Substitutions in a nanobody designed against a DinI family protein

The target was a DinI family protein with this sequence: MFVELVYDKRNVAQFPKAAEIIKSELTKRVHHLFTTADVRVKPMQTNSLNTDASKSDKEKLNLMLEEADQ

The binder, a nanobody, started from this sequence: QVQLQESGGGLVQAGGSLRLSCAASERSLSVSIMGWFRQGPGKEREFAAAISLSGGSAYYADSVKGRFTISRDNDKNTVYLQMNSLKPDDTAVYYCAAADILKATNLLGESSYAYWGQGTQVTVSS

Predicted complex (target, then binder):
Amino acid sequence: MFVELVYDKRNVAQFPKAAEIIKSELTKRVHHLFTTADVRVKPMQTNSLNTDASKSDKEKLNLMLEEADQ
Amino acid sequence: QVQLQESGGGLVQAGGSLRLSCAASERSLSVSIMGWFRQGPGKEREFAAAISLSGGSAYYADSVKGRFTISRDNDKNTVYLQMNSLKPDDTAVYYCAAADILKATNLLGESSYAYWGQGTQVTVSS
């Protein structure tokens, strides 16, 4: 399984080492659900979550990212 | 739920220094960025500085760069804003704020920050 966050670099471009910070934070959360997942980040001009996960597992990933504040 | 508490505000003469603190009530995986916004009299609230909690990387608004230093103490869930060479234009209510970098749409904008303190007044007299 791979999980790739494509993030809009303009949202964080001013922040030093933004890609490293995003990868570290995403890795912690993804590995809580899927301990062996290959976590990737890609700076672009859009936001998306790319994965070879099943529809069910992708829904778990999206829900996990949305629930982090609760 | 994360609660933020600012301290260290007060009255200081121009050219002086002041150190603000912001304590978070708990560690949260969704809090990866902490920072400071400020609102001067009759002005909109504006970004001042932010720091990543995991690596200590910091970013500053141009108006404070070189004079203010943000730092963190993760063991105390606390960030600090060291303000040097203060000017009357730095007079404002300073708000601590926290954000999740994974949900950020603009780390210079208020909308990316989910948690806010009540603010602490900083007054710089000439």

The site took in target helices bearing V12, I21, I22, E25, L26 and R29, a loop containing Q14, F15 and P16, and the acidic end of the chain around D69. All three of the nanobody's binding loops, CDR1, CDR2 and CDR3, reached this surface. Numbering ran sequentially along each chain and followed no antibody scheme.

All structures and effects came from computation, and none was measured experimentally. At each step, substitutions were made in the parent sequence, the best design so far, and judged against it.

The first step was L29E in CDR1, where the leucine had hydrogen-bonded through its backbone to the target's R29. Predicted binding was essentially unchanged, and the parent sequence stayed. Glutamate made the same bond, probably because a backbone contact depends little on the side chain.

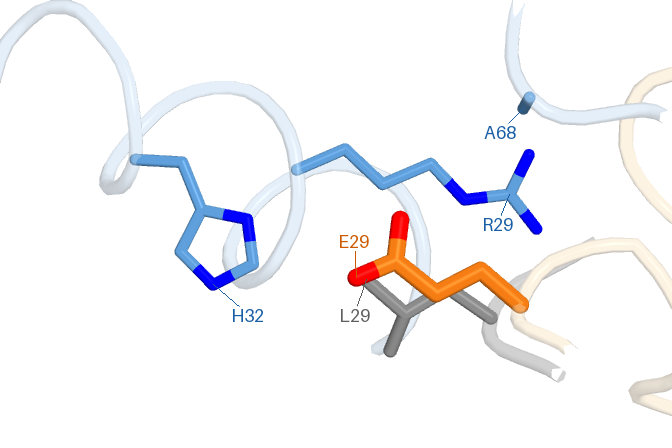
L29E is shown with the old side chain in gray, the new one in orange, and target residues R29, H32 and A68 in blue. Each close-up shows one of several predicted models, with close polar atoms joined by dashes; the text goes by what most predictions agree on, which may be fewer bonds.

Next came G55F/L107N/A114K. Neither G55 in CDR2 nor A114 in CDR3 had a steady contact, while L107 in CDR3 lay against target V12 and F15 and shared a backbone hydrogen bond with N11. The modelled interface improved, and all three substitutions were carried forward. F55 now rested on target E20, I21 and S24, and K114 bonded to the backbone of target D69. N107 formed hydrogen bonds with target R10, N11, A13 and Q14, and its neighbours N106 and L108 gained backbone bonds to N11. Added packing, a richer polar network and a positive charge near the acidic end could each have contributed.

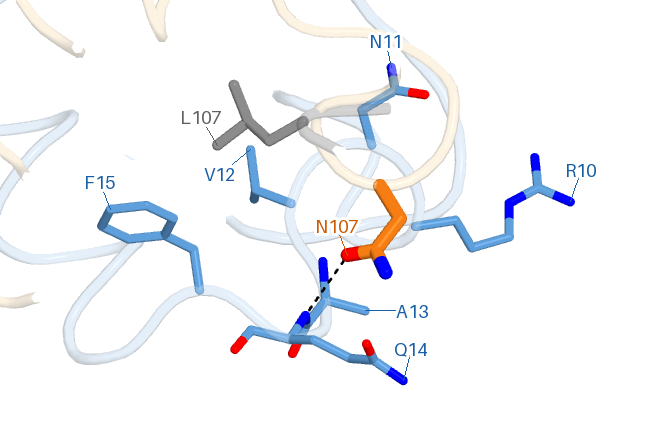
L107N is shown beside target R10 through F15, with the old binder laid onto the new pose.

S32R/F55G changed a CDR1 serine that touched target E25 and the phenylalanine covering target E20, I21 and S24. Predicted affinity decreased sharply, and the pair was discarded. The binder could no longer be placed reliably, so there were no new contacts to examine. Losing the ring may have cost packing, or arginine may have been too bulky despite the nearby negative charge.

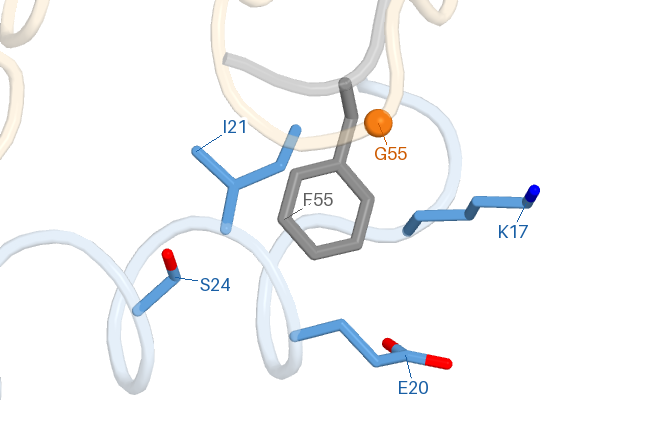
F55G is shown near target K17, E20, I21 and S24, with the variant laid onto the earlier pose.

The following step was L29E/Y59L. L29 still had its backbone bond to target R29, and Y59 in CDR2 lay across target Q14, F15 and P16, hydrogen-bonding to Q14. This combination was predicted to be advantageous and became the parent sequence. E29 added a hydrogen bond to target H32, while L59 covered the same loop without the bond to Q14. Since L29E alone had made little difference earlier, the leucine was the likelier contributor, although the contacts did not show why.

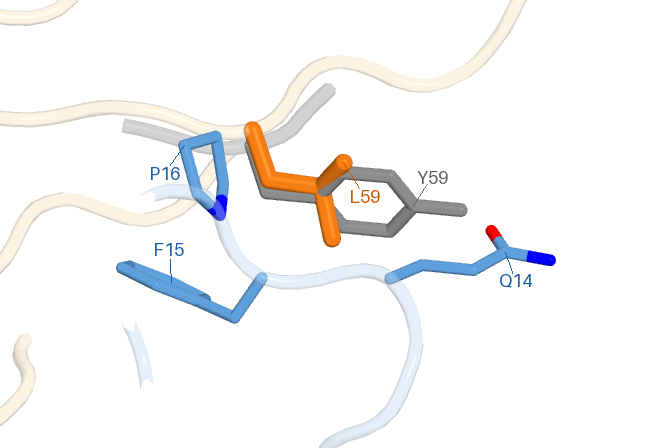
Y59L is shown against target Q14, F15 and P16.

In A50I/I101V, the CDR2 alanine had only grazed target F15, whereas the CDR3 isoleucine had sat among target V12, I21 and I22. The modelled interface deteriorated greatly, and neither substitution was kept. I50 found no steady partner, V101 touched target E25 but no longer V12, and several contacts with target Q14 and P16 disappeared. A shorter side chain may have underfilled the hydrophobic patch, or extra bulk at position 50 may have displaced its neighbours.

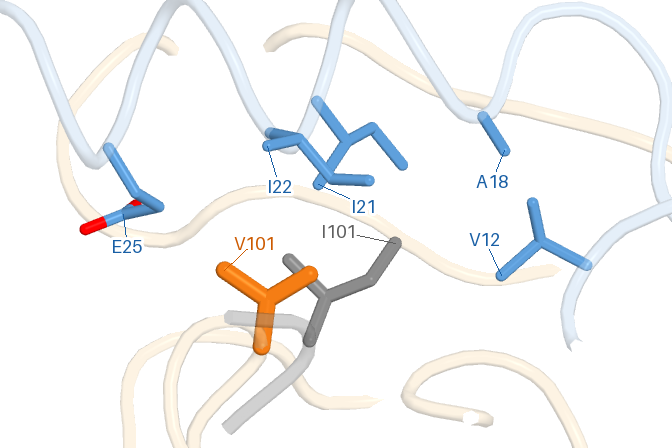
I101V is shown among target V12, A18, I21, I22 and E25.

Then came S32G/D100S/N107F. S32 had touched target E25, D100 in CDR3 had formed a salt bridge with target R29 while lying near the like-charged D69, and N107 had bonded along the target backbone between R10 and Q14. Predicted binding was greatly reduced, leaving the parent sequence in place. No dependable pose emerged. Loss of the salt bridge, loss of the asparagine's amide and glycine's added flexibility were all plausible causes.

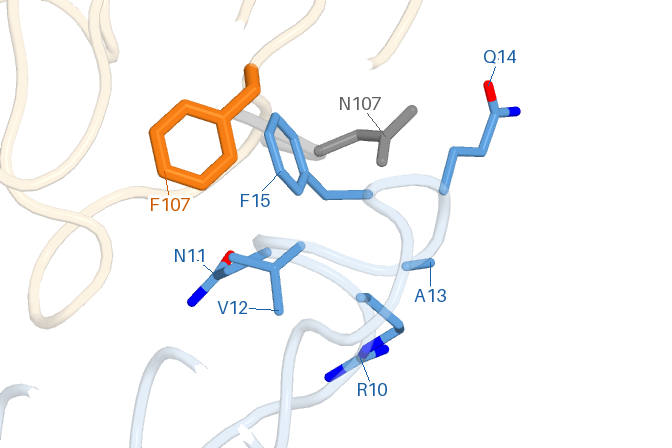
N107F is shown beside target R10 through F15, with the variant superimposed on the earlier pose.

S52K/D100E/L102I involved the same salt-bridging aspartate, a CDR2 serine tucked against target F15 and I21, and a CDR3 leucine contacting target I22, E25, L26 and R29. The set was predicted to be severely damaging and was dropped. The model gave no trustworthy arrangement of the complex. Lysine may have been unwelcome against hydrophobic residues, but even the two conservative substitutions altered reach or branching and could have spoiled a close fit.

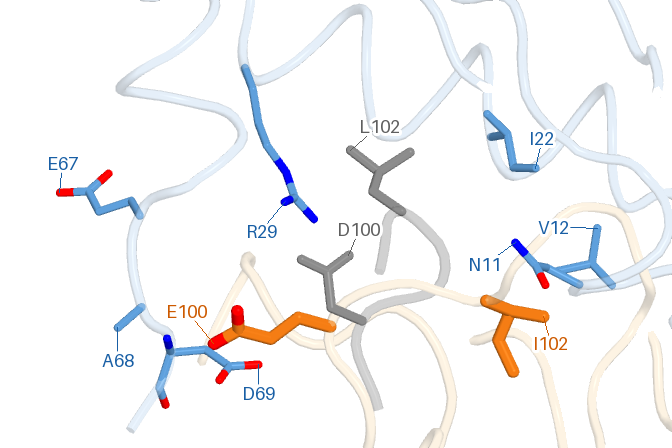
L102I and D100E are overlaid on the earlier pose, near target residues including I22, R29 and D69.

K103H/A104H altered adjacent CDR3 positions. In this parent sequence, the lysine only brushed target L65 through D69, and the alanine's backbone bonded to target N11. There was a large decrease in predicted affinity, so the pair was set aside. Both histidines contacted target D69, with H104 hydrogen-bonding to it, but I101 lost target V12, and N106 and N107 lost backbone bonds to target N11 and R10, respectively. Accommodating two rings may have pulled CDR3 out of position.

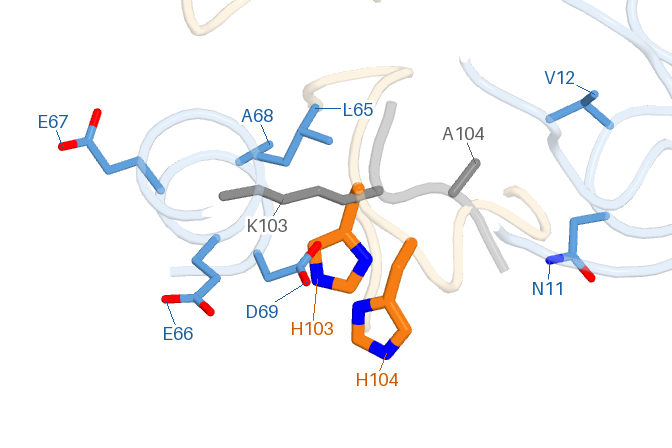
K103H and A104H are shown with target N11, V12 and L65 through D69.

The next step, S32R/I101R/A104L, replaced the serine beside target E25, the isoleucine on target V12, I21 and I22, and the alanine bonded to target N11. Predicted binding was again much reduced, and the parent sequence was retained. Without a credible pose, the cause remained uncertain. Burying arginine's charge in a hydrophobic patch would probably be costly, though the other two substitutions also added bulk.

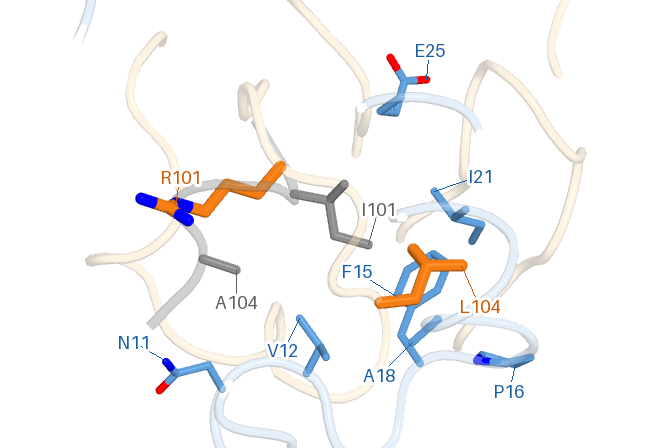
I101R and A104L are overlaid on the earlier pose, near target residues including N11, V12, F15 and I21.

L102K was tested alone, at the leucine lying against target I22, E25, L26 and R29. It was predicted to be highly damaging and was not adopted. The binder had no well-defined placement afterwards. The likely explanation was that I22 and L26 called for a nonpolar partner, and that lysine also brought a positive charge close to the target's R29.

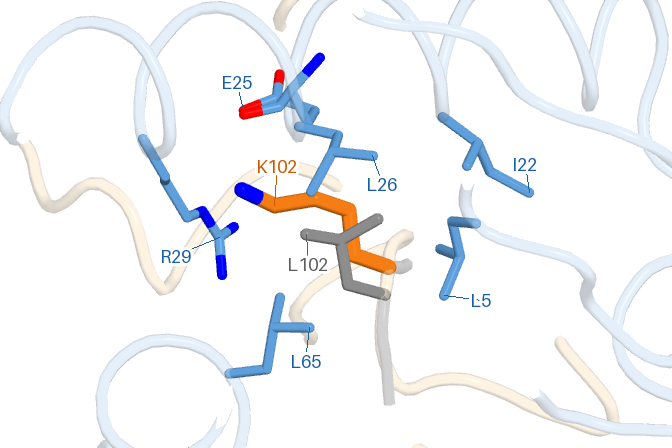
L102K is laid onto the earlier pose among target L5, I22, E25, L26, R29 and L65.

F55Y/L102V changed that leucine together with the ring resting on target E20, I21 and S24. Predicted affinity decreased, though less steeply than in the previous step, and the parent sequence stood. Y55 touched target K17, E20 and I21, while V102 kept only target R29. Valine was probably too short to reach I22 and L26, although the tyrosine's share of the effect could not be separated.

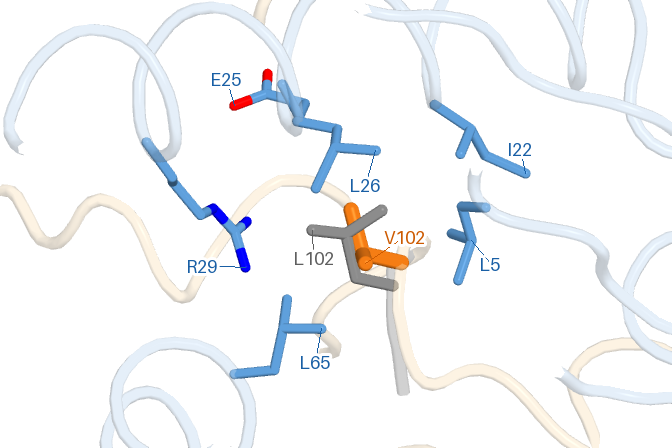
L102V is shown among target L5, I22, E25, L26, R29 and L65.

S32T added a methyl group to the CDR1 serine that touched target E25. Predicted binding was improved, and threonine entered the parent sequence. T32 still lay against E25, while elsewhere K114 regained a bond to the backbone of target D69 and L102 lost contact with E25. The small branched side chain may have fitted more snugly or steadied CDR1, but its own contacts offered no clear explanation.

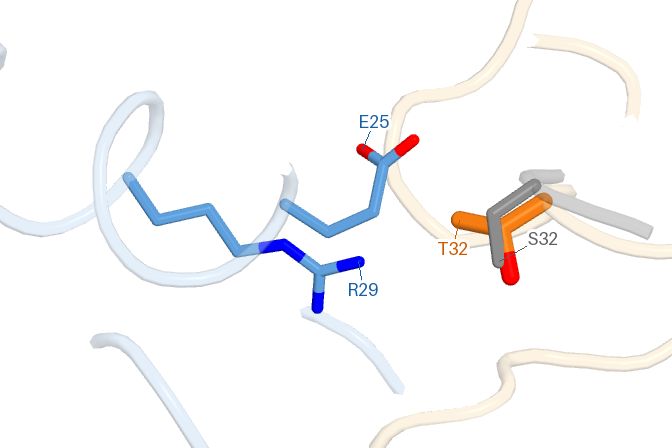
S32T is shown beside target E25 and R29.

N107Y/Y115T followed, both in CDR3. N107 had bonded to the backbone of target R10, N11, A13 and Q14, and Y115 had scarcely reached target Q70. The modelled interface deteriorated markedly, and the variant was discarded. Y107 merely leaned on target V12, and T115 had no lasting contact. The loss of hydrogen bonds suggested that a large ring could not stand in for the compact amide, though Y115 might also have supported the loop.

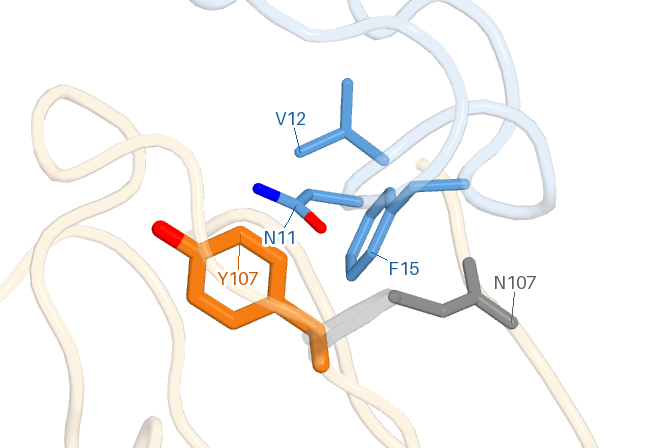
N107Y is shown with target N11, V12 and F15, with the old binder laid onto the new pose.

In S52Y/L59F/K114R, the serine had touched target F15 and I21, the leucine had covered target Q14 through P16, and the lysine had bonded to target D69. Predicted affinity decreased substantially, so none was carried forward. F59 and R114 reproduced their predecessors' contacts. Y52 left F15 and bonded to target E25, while the binder's S54, S57 and I101 lost contacts with target E25, P16 and V12, respectively. Crowding within CDR2 was one possible reading.

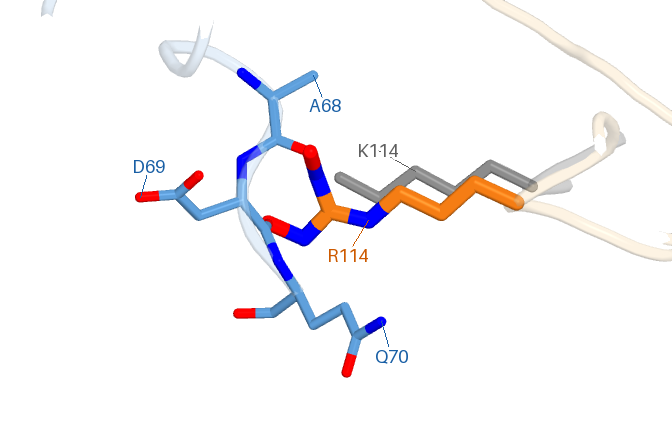
K114R is shown beside target A68, D69 and Q70.

K103S/L108V replaced two CDR3 residues. By now K103 formed a salt bridge with target D69 and bonded to the backbone of target L65, while L108 touched target F15 and shared a backbone bond with N11. The pair was predicted to be strongly damaging and was rejected. S103 hydrogen-bonded to D69 but offered no charge, V108 made no steady contact, and S30, I101 and A104 each lost a target contact. Both shorter side chains may have loosened the loop's hold.

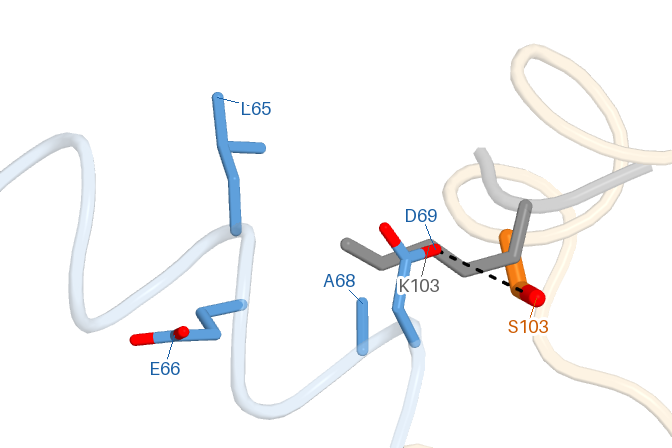
K103S is shown with target L65, E66, A68 and D69.

E29L restored the original CDR1 leucine in place of a glutamate that bonded to target H32 and, through its backbone, to target R29. The reversion was predicted to be tolerated, with no clear gain, and the parent sequence kept E29. The backbone bond survived, while the bond to H32 disappeared, as did that between K114 and target D69. As in the first step, the choice between these side chains seemed to matter little.

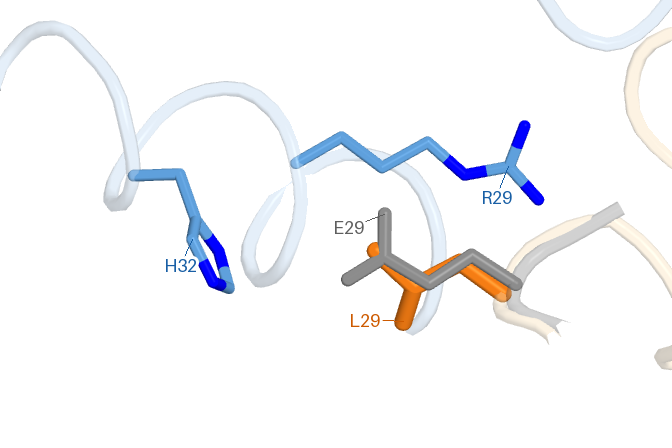
E29L is shown beside target R29 and H32.

The best design overall carried L29E/S32T/G55F/Y59L/L107N/A114K and had this sequence: QVQLQESGGGLVQAGGSLRLSCAASERSESVTIMGWFRQGPGKEREFAAAISLSFGSALYADSVKGRFTISRDNDKNTVYLQMNSLKPDDTAVYYCAAADILKATNNLGESSYKYWGQGTQVTVSS

Its predicted binding was greatly improved over the starting design, although confidence in the modelled interface was only moderate.

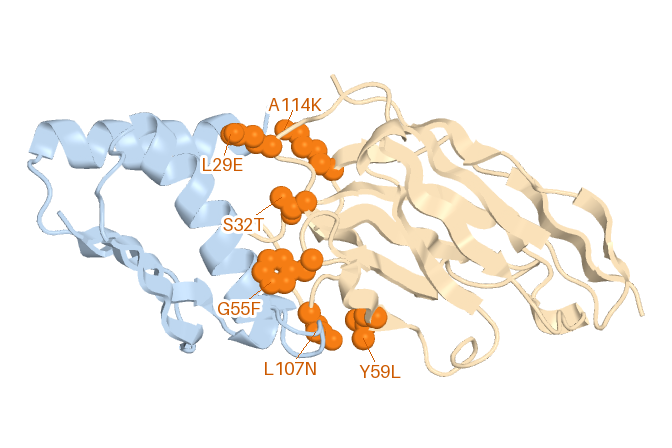
The whole final complex is shown with the target in pale blue, the binder in pale orange, and side chains that differ from the start as orange spheres.

Taken together, the predictions favored a binder with a hydrophobic centre in CDR3, placing I101 against target V12, I21 and I22, and L102 against target I22 and L26. Around it they favored a compact polar N107 bonding to the target backbone, L108 on target F15, an acidic D100 opposite target R29, and lysines at 103 and 114 near target D69. In the other loops, they favored threonine at 32, a small residue at 52, phenylalanine at 55 against the target helix, and leucine at 59 over the target loop. Binder position 29 accepted either leucine or glutamate.

The predictions disfavored designs with charged or shortened side chains at 101 and 102, aromatic rings at 107, bulky residues at 32, 50, 52 or 104, or shorter ones at 103 and 108. Only positions 29, 32 and 102 were varied alone, so the other preferences remained inferences from substitutions made together.